Student: What is the target, and where is its site?

Tutor: It is a rhodanese domain-containing protein from Entamoeba. The site spans helices, strands and loops, mixing hydrophobic side chains with polar and charged groups. All structures and binding outcomes here are computed, not measured.

Student: The target sequence is: MSCMSIIPSRLDYINCKDVVELITSNSNKKRFIIIDVRGNDVGDLVIHTAINIPSPNFKETATSLASIYKDYDLIIIHCMMSQTRGPTCAMILNECFKKEKYKESHVQIRILRGGFERFYSEYGERRELFDVVH

The starting binder, a nanobody, is: DVQLVESGGGLVQAGGSLRLSCAASGFIYDTDLMYWGRQAPGKGREWVSFIGLPEGTTAYASSVKGRFTISRDNAKNTLYLQMNNLKPEDTALYYCAKIGFDPGGRHYRSWGQGTQVTVSS

Predicted structure:
């Protein structure tokens, strides 16, 4: 019987404090992108360098996103609370990366636990962690 | 230190077309993200379109899909947005943007100053 290898899941959660480390220190020099899938509830701020791609548009763009980010280390996805829209979009993207053409990609997908609401509640006074989009 | 300079905006009647350009003065790596966004009066910035490098994979916001086309000329280090069938609600300051990664591991976002597009009815 052949030895079966276990391939780690690409999809997991990430805590706010770890995202702060990525934005400020990034001591492991990870190449990452943050995707904010909020819709009409996006306000004046996004997390630093985040791109707002509202969740209704996400399914249409997921194949393109996979192609663009296949050589990144980390894709962080969130919505307001990361309970529905964020996890759904992350699962859609994860399915794209299961295709054979991505077998050599090592990119990890992380859902920001607590979403924008928790990130802002914990770190809102640190202005360098946000970009103004209004 | 990449500078982004947009051009090609102006006043156009509804149904018309414009082509925006974004000239980049520094090096753009294949792993950088380049995109167009816009900001309408009294509204926040919204993404419009991005293009993946080097394969040229594109994506569009639903409000512009089928009417706008993003493209890039690698030789000229220039990003384009062809806008057809323009509507008054397309009136906005259009800007290009880059998300990059410096040698120290810091990610950053660069914006151009933008070019105004005004669509009259």
């Amino acid at each position: 019987m052949s030895c079966m290898s276990i391939i780690p899941s690409r999809l997991d959660y990430i805590n706010c404090k770890d995202v702060v480390e990525l934005i400020t220190s990034n001591s492991n020099k990870k190449r990452f992108i943050i995707i904010d899938v909020r819709g009409n509830d996006v306000g004046d701020l996004v997390i630093h360098t985040a791109i707002n791609i509202p969740s209704p548009n996400f399914k249409e763009t997921a194949t393109s996103l996979a192609s663009i980010y296949k050589d990144y280390d980390l894709i962080i996805i969130h919505c307001m609370m990361s309970q529905t829209r964020g996890p759904t979009c992350a699962m859609i993207l994860n399915e794209c990366f299961k295709k054979e053409k991505y077998k050599e990609s090592h990119v990890q997908i992380r859902i920001l636990r607590g979403g924008f609401e928790r990130f802002y509640s914990e770190y809102g006074e640190r202005r360098e962690l946000f970009d103004v989009v209004h | 230190d990449v500078q982004l300079v947009e051009s090609g905006g102006g006043l156009v009647q509804a149904g018309g077309s414009l082509r925006l350009s974004c000239a980049a003065s520094g090096f753009i790596y294949d792993t950088d993200l380049m995109y167009w966004g816009r900001q309408a009066p009294g509204k926040g910035r919204e993404w419009v379109s991005f293009i993946g490098l080097p394969e040229g994979t594109t994506a569009y916001a639903s409000s512009v899909k089928g009417r706008f086309t993003i493209s890039r000329d690698n030789a000229k280090n220039t990003l384009y947005l062809q806008m057809n069938n323009l509507k008054p609600e397309d009136t906005a300051l259009y800007y290009c943007a880059k998300i990059g990664f410096d040698p120290g591991g810091r990610h950053y976002r660069s914006w151009g100053q933008g070019t105004q597009v005004t669509v009259s009815s």

Numbering runs sequentially along each chain, not by an antibody scheme. Would the binder mutant with T57K and Y108P bind better or worse than the start?

Tutor: Far worse, by prediction. In the start, T57 in CDR2 rests against target S64, while Y108 in CDR3 grazes target H48 and T49. The mutant cannot be placed reliably. Proline may distort CDR3, but either swap could be responsible.

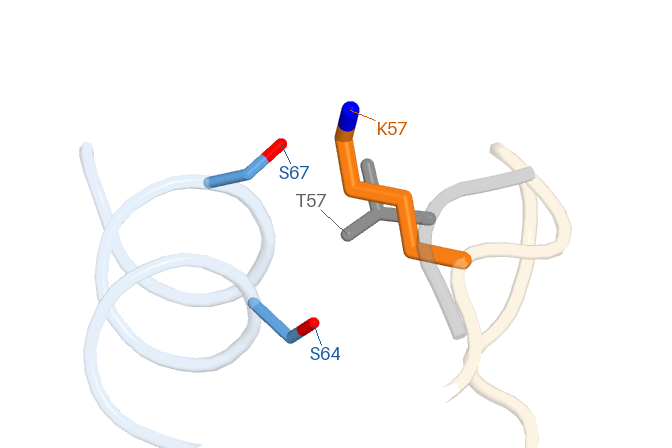
T57K near target S64 and S67, with the old side chain gray, the new one orange and target residues blue. In every panel, a dashed line is a polar contact in that particular model; some don't hold up in repeat predictions, and the text doesn't count them.

Student: In what direction, if any, would R109N move binding?

Tutor: Sharply downward, in the model. R109 in CDR3 lies against target T49, hydrogen-bonds to the target's A50 backbone and forms a salt bridge with target D131. With asparagine, no dependable binding pose emerges, plausibly because it lacks arginine's reach and charge.

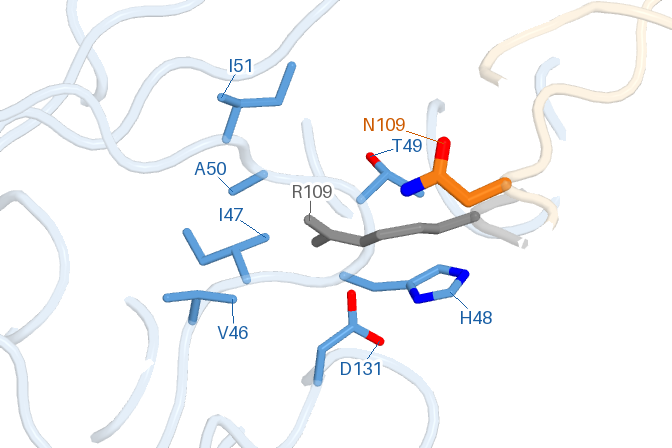
R109N beside target T49, A50 and D131.

Student: How does G105T change affinity?

Tutor: It is predicted to lower it greatly. The backbone of G105 in CDR3 hydrogen-bonds to target N26, whereas the mutant's placement is uncertain. This turn may need glycine's flexibility or small size.

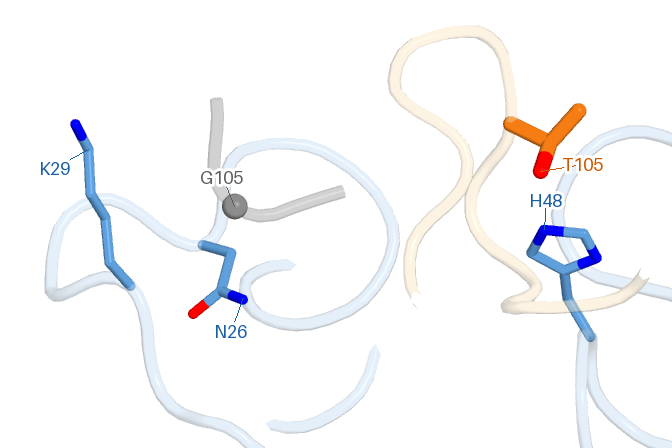
G105T laid onto the earlier design's pose, near target N26, K29 and H48.

Student: What is the impact of D32N on binding strength?

Tutor: Predicted strength decreases steeply. Neither residue at this CDR1 position touches the target steadily. Nearby, binder L33 shifts from target Y69 to I68, and binder F101 trades target K30 for Y72, but these changes don't explain so large a drop.

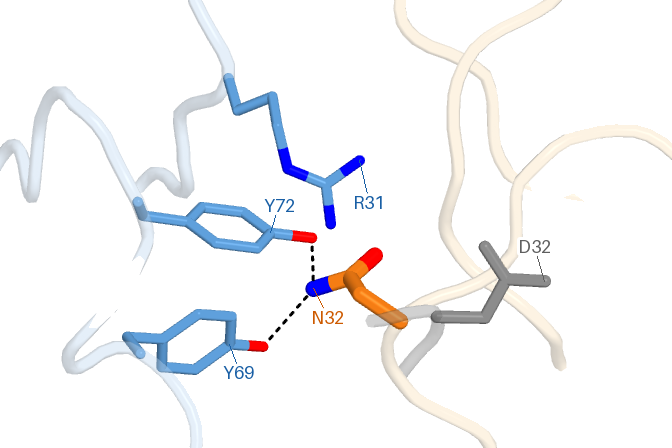
D32N with target R31, Y69 and Y72.

Student: How is the thermodynamic favourability of binding affected by T31D?

Tutor: Computed favourability goes up a lot, making this the running best. T31 in CDR1 leans on target R31, with a backbone hydrogen bond to target Y72. Aspartate instead forms a salt bridge with that arginine, a charge match that may help. Elsewhere, binder R45 gains a salt bridge with target D44 but loses its backbone bond to target V133, and binder F50 adds packing against target T61 and S64.

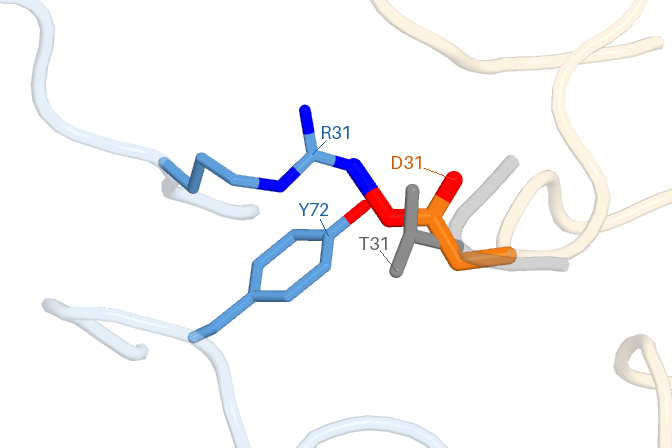
T31D beside target R31 and Y72.

Student: With D31 carried forward, tell me what F50Y does to affinity.

Tutor: It lowers predicted affinity severely. F50 in CDR2 sits against target I53, T61, S64, L65 and I68, a largely hydrophobic patch. Tyrosine contacts target I51 and I53 instead, losing the helix residues. Its hydroxyl is probably costly to bury there.

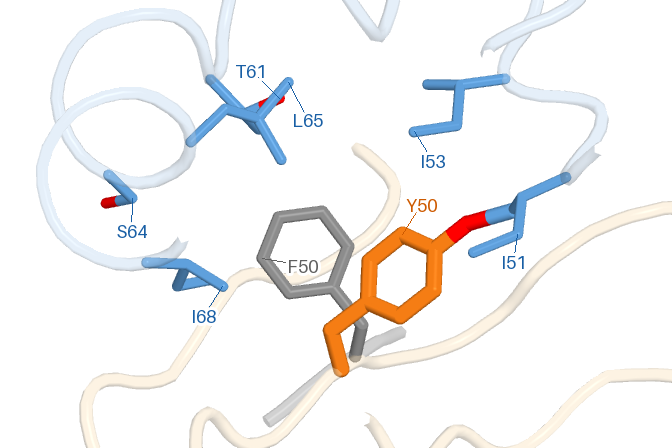
F50Y among target I51, I53, T61, S64, L65 and I68.

Student: Would F101N with H107P bind better or worse than the running best?

Tutor: Worse, the prediction says. In CDR3, F101 nestles against target R31, F32 and Y72, while asparagine offers only a hydrogen bond to the F32 backbone. Proline keeps H107's packing against target F32 and T49 but loses its side-chain hydrogen bonds to them. This pair alone cannot assign blame.

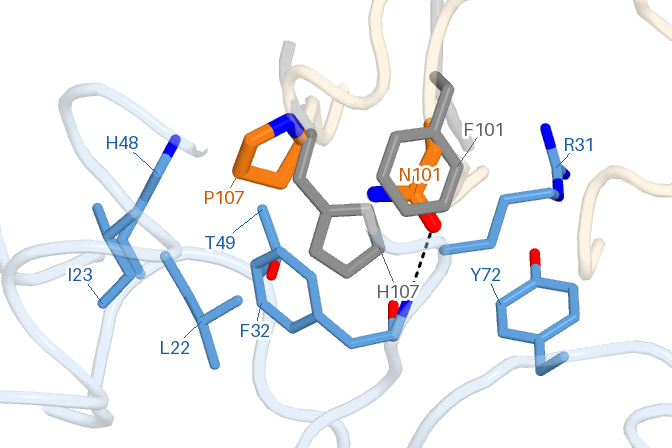
F101N and H107P near target R31, F32, T49 and Y72.

Student: Which way, if any, would H107P alone move binding?

Tutor: Predicted binding stays about put, so the swap is not kept. Proline gives up histidine's hydrogen bonds and its contact with target I33, but reaches target I23 and makes a backbone hydrogen bond to target H48. That apparently even trade points to F101N as the costly half of the previous pair.

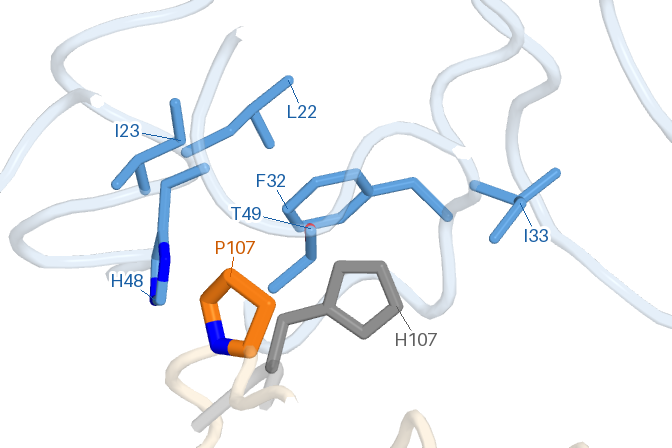
H107P beside target I23, F32, H48 and T49.

Student: How do T57S and F101Y together change affinity?

Tutor: They are expected to lower it substantially. Binder position 57 exchanges target S64 and I68 for S67, and tyrosine at 101 retains target R31 but loses F32 and Y72. Both positions give up hydrophobic packing, so either might account for the fall.

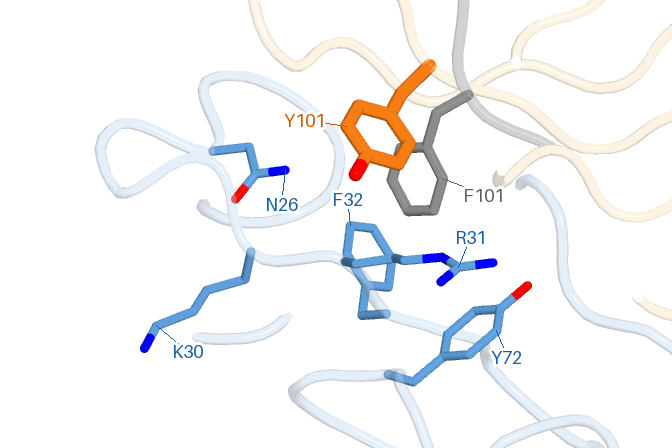
F101Y near target R31, F32 and Y72.

Student: What impact does L53G have on binding strength?

Tutor: Modelled strength is essentially unaffected, and the running best stands. L53 in CDR2 has no stable target contact, and glycine only brushes target I68, so there seems little to lose. Binder D31 and T57 gain hydrogen bonds to target Y72 and S67 respectively, while binder F50 loses target I53.

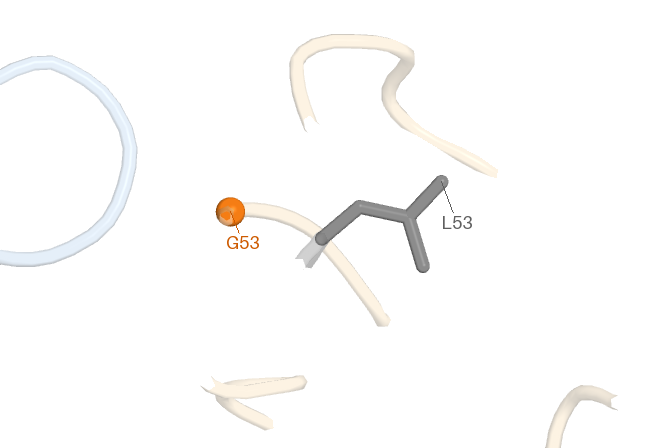
L53G, with no target residue close enough to be drawn.

Student: How is the favourability of binding affected by R109I?

Tutor: It goes far down in the prediction. Arginine's links to target T49, A50 and D131 give way to a complex with no trustworthy pose. A hydrophobic replacement thus fares poorly, as polar asparagine does, suggesting that the long, positively charged side chain matters.

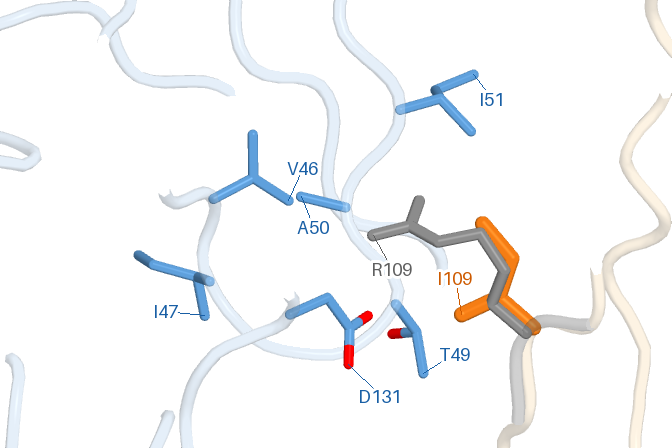
R109I beside target T49, A50 and D131.

Student: Tell me what Y108W does to affinity.

Tutor: It lowers computed affinity greatly. Both rings merely skim target T49, so local contacts don't explain it. Farther away, the salt bridge from binder R45 to target D44 disappears and one from binder E55 to target K70 appears, hinting at a shifted fit.

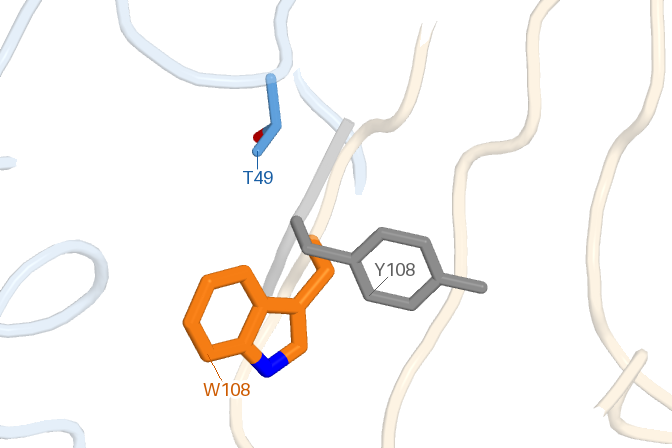
Y108W near target T49.

Student: Would L53G combined with H107P bind better or worse than the running best?

Tutor: Better, by prediction, so both join D31 in the running best. Glycine again just reaches target I68, and proline replaces histidine's contacts with packing against target I23, F32 and T49 and a backbone bond to target H48. Binder D31 adds a backbone bond to target Y72, and binder T57 both packs against and hydrogen-bonds to target S67. Each swap is about neutral alone, so perhaps the loops settle better when both change.

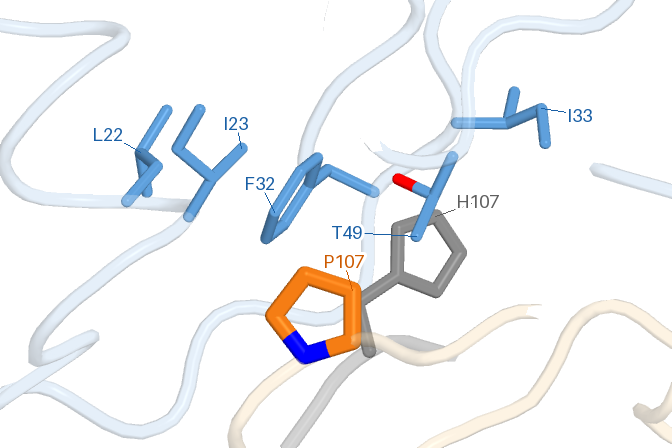
H107P among target I23, F32, I33 and T49.

Student: From there, in what direction would D31M move binding?

Tutor: In no clear direction, according to the model, so D31 stays. Methionine loses the salt bridge but lies along target R31, D71 and Y72, keeping the backbone bond to Y72. Broader packing can apparently substitute for charge pairing here.

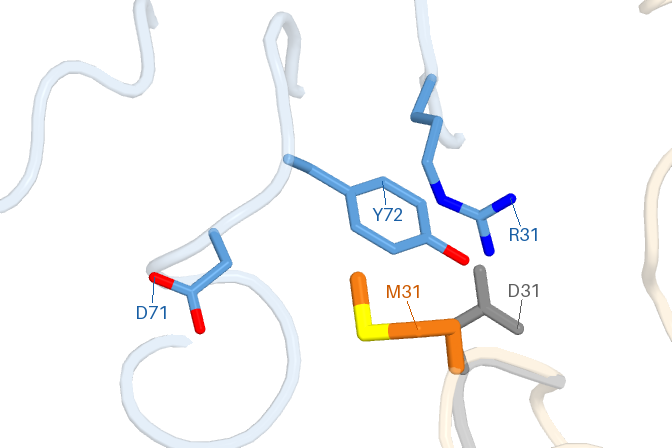
D31M beside target R31, D71 and Y72.

Student: How do P107Y and R109N change affinity?

Tutor: They are predicted to lower it drastically. Proline's fit against target I23, F32 and T49 and arginine's bridge to target D131 are replaced by no convincing arrangement. R109N is already damaging alone in the starting design, so this says little about tyrosine.

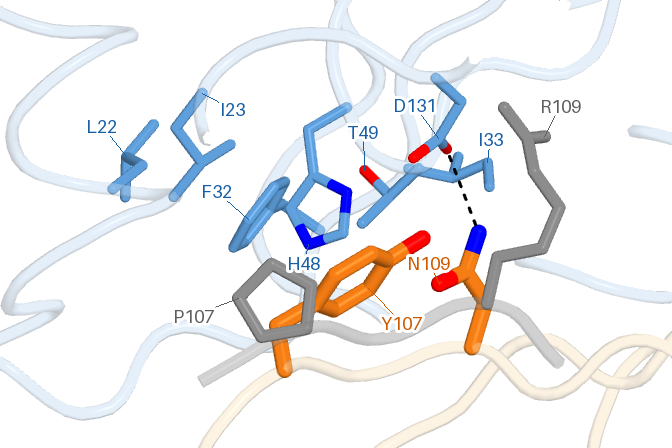
P107Y and R109N near target I23, F32, T49 and D131.

Student: What is the impact of E55Q with R106K on binding strength?

Tutor: Expected strength is about unchanged, and neither is kept. E55 in CDR2 has only a glancing contact with target S67, and glutamine has no steady partner. In CDR3, lysine preserves R106's packing against target T24 and adds a hydrogen bond to its backbone. Losing the links from binder K65 to target E60 and binder G104 to target K29 may offset that.

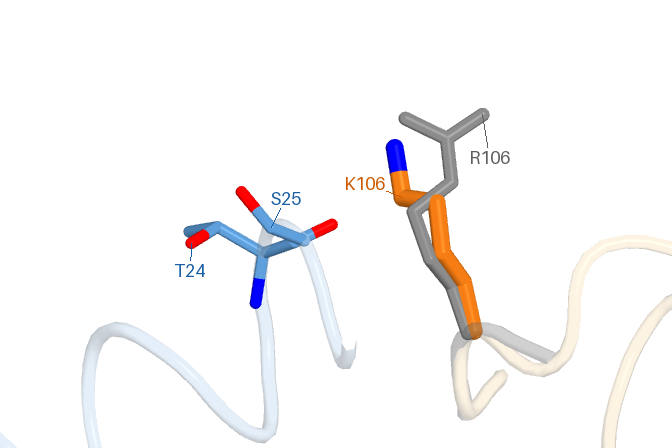
R106K beside target T24 and S25.

Student: Which design is best overall?

Tutor: The one carrying T31D, L53G and H107P, which has a confidently modelled interface and is predicted to bind far better than the start: DVQLVESGGGLVQAGGSLRLSCAASGFIYDDDLMYWGRQAPGKGREWVSFIGGPEGTTAYASSVKGRFTISRDNAKNTLYLQMNNLKPEDTALYYCAKIGFDPGGRPYRSWGQGTQVTVSS

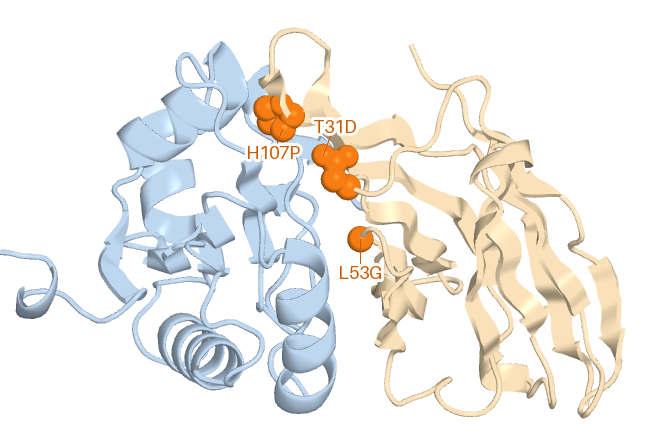
The whole final complex, with the target pale blue, the binder pale orange and side chains that differ from the start as orange spheres.

Student: So what does this target want from a binder?

Tutor: The predictions favor phenylalanine at binder position 50, against the target helix bearing L65 and I68, and probably also at 101, against target R31, F32 and Y72. They favor arginine at 109, reaching target D131, and glycine at 105, beside target N26. At binder position 31, aspartate beats threonine and methionine does about as well, so either charge pairing or broad packing seems to suit target R31. Glycine at 53 and proline at 107 help as a pair.

They argue against adding a hydroxyl at 50, putting threonine at 105, or using a shorter, neutral residue at 109. They also favor keeping binder D32 and Y108, where even conservative swaps are costly despite little direct contact with the target.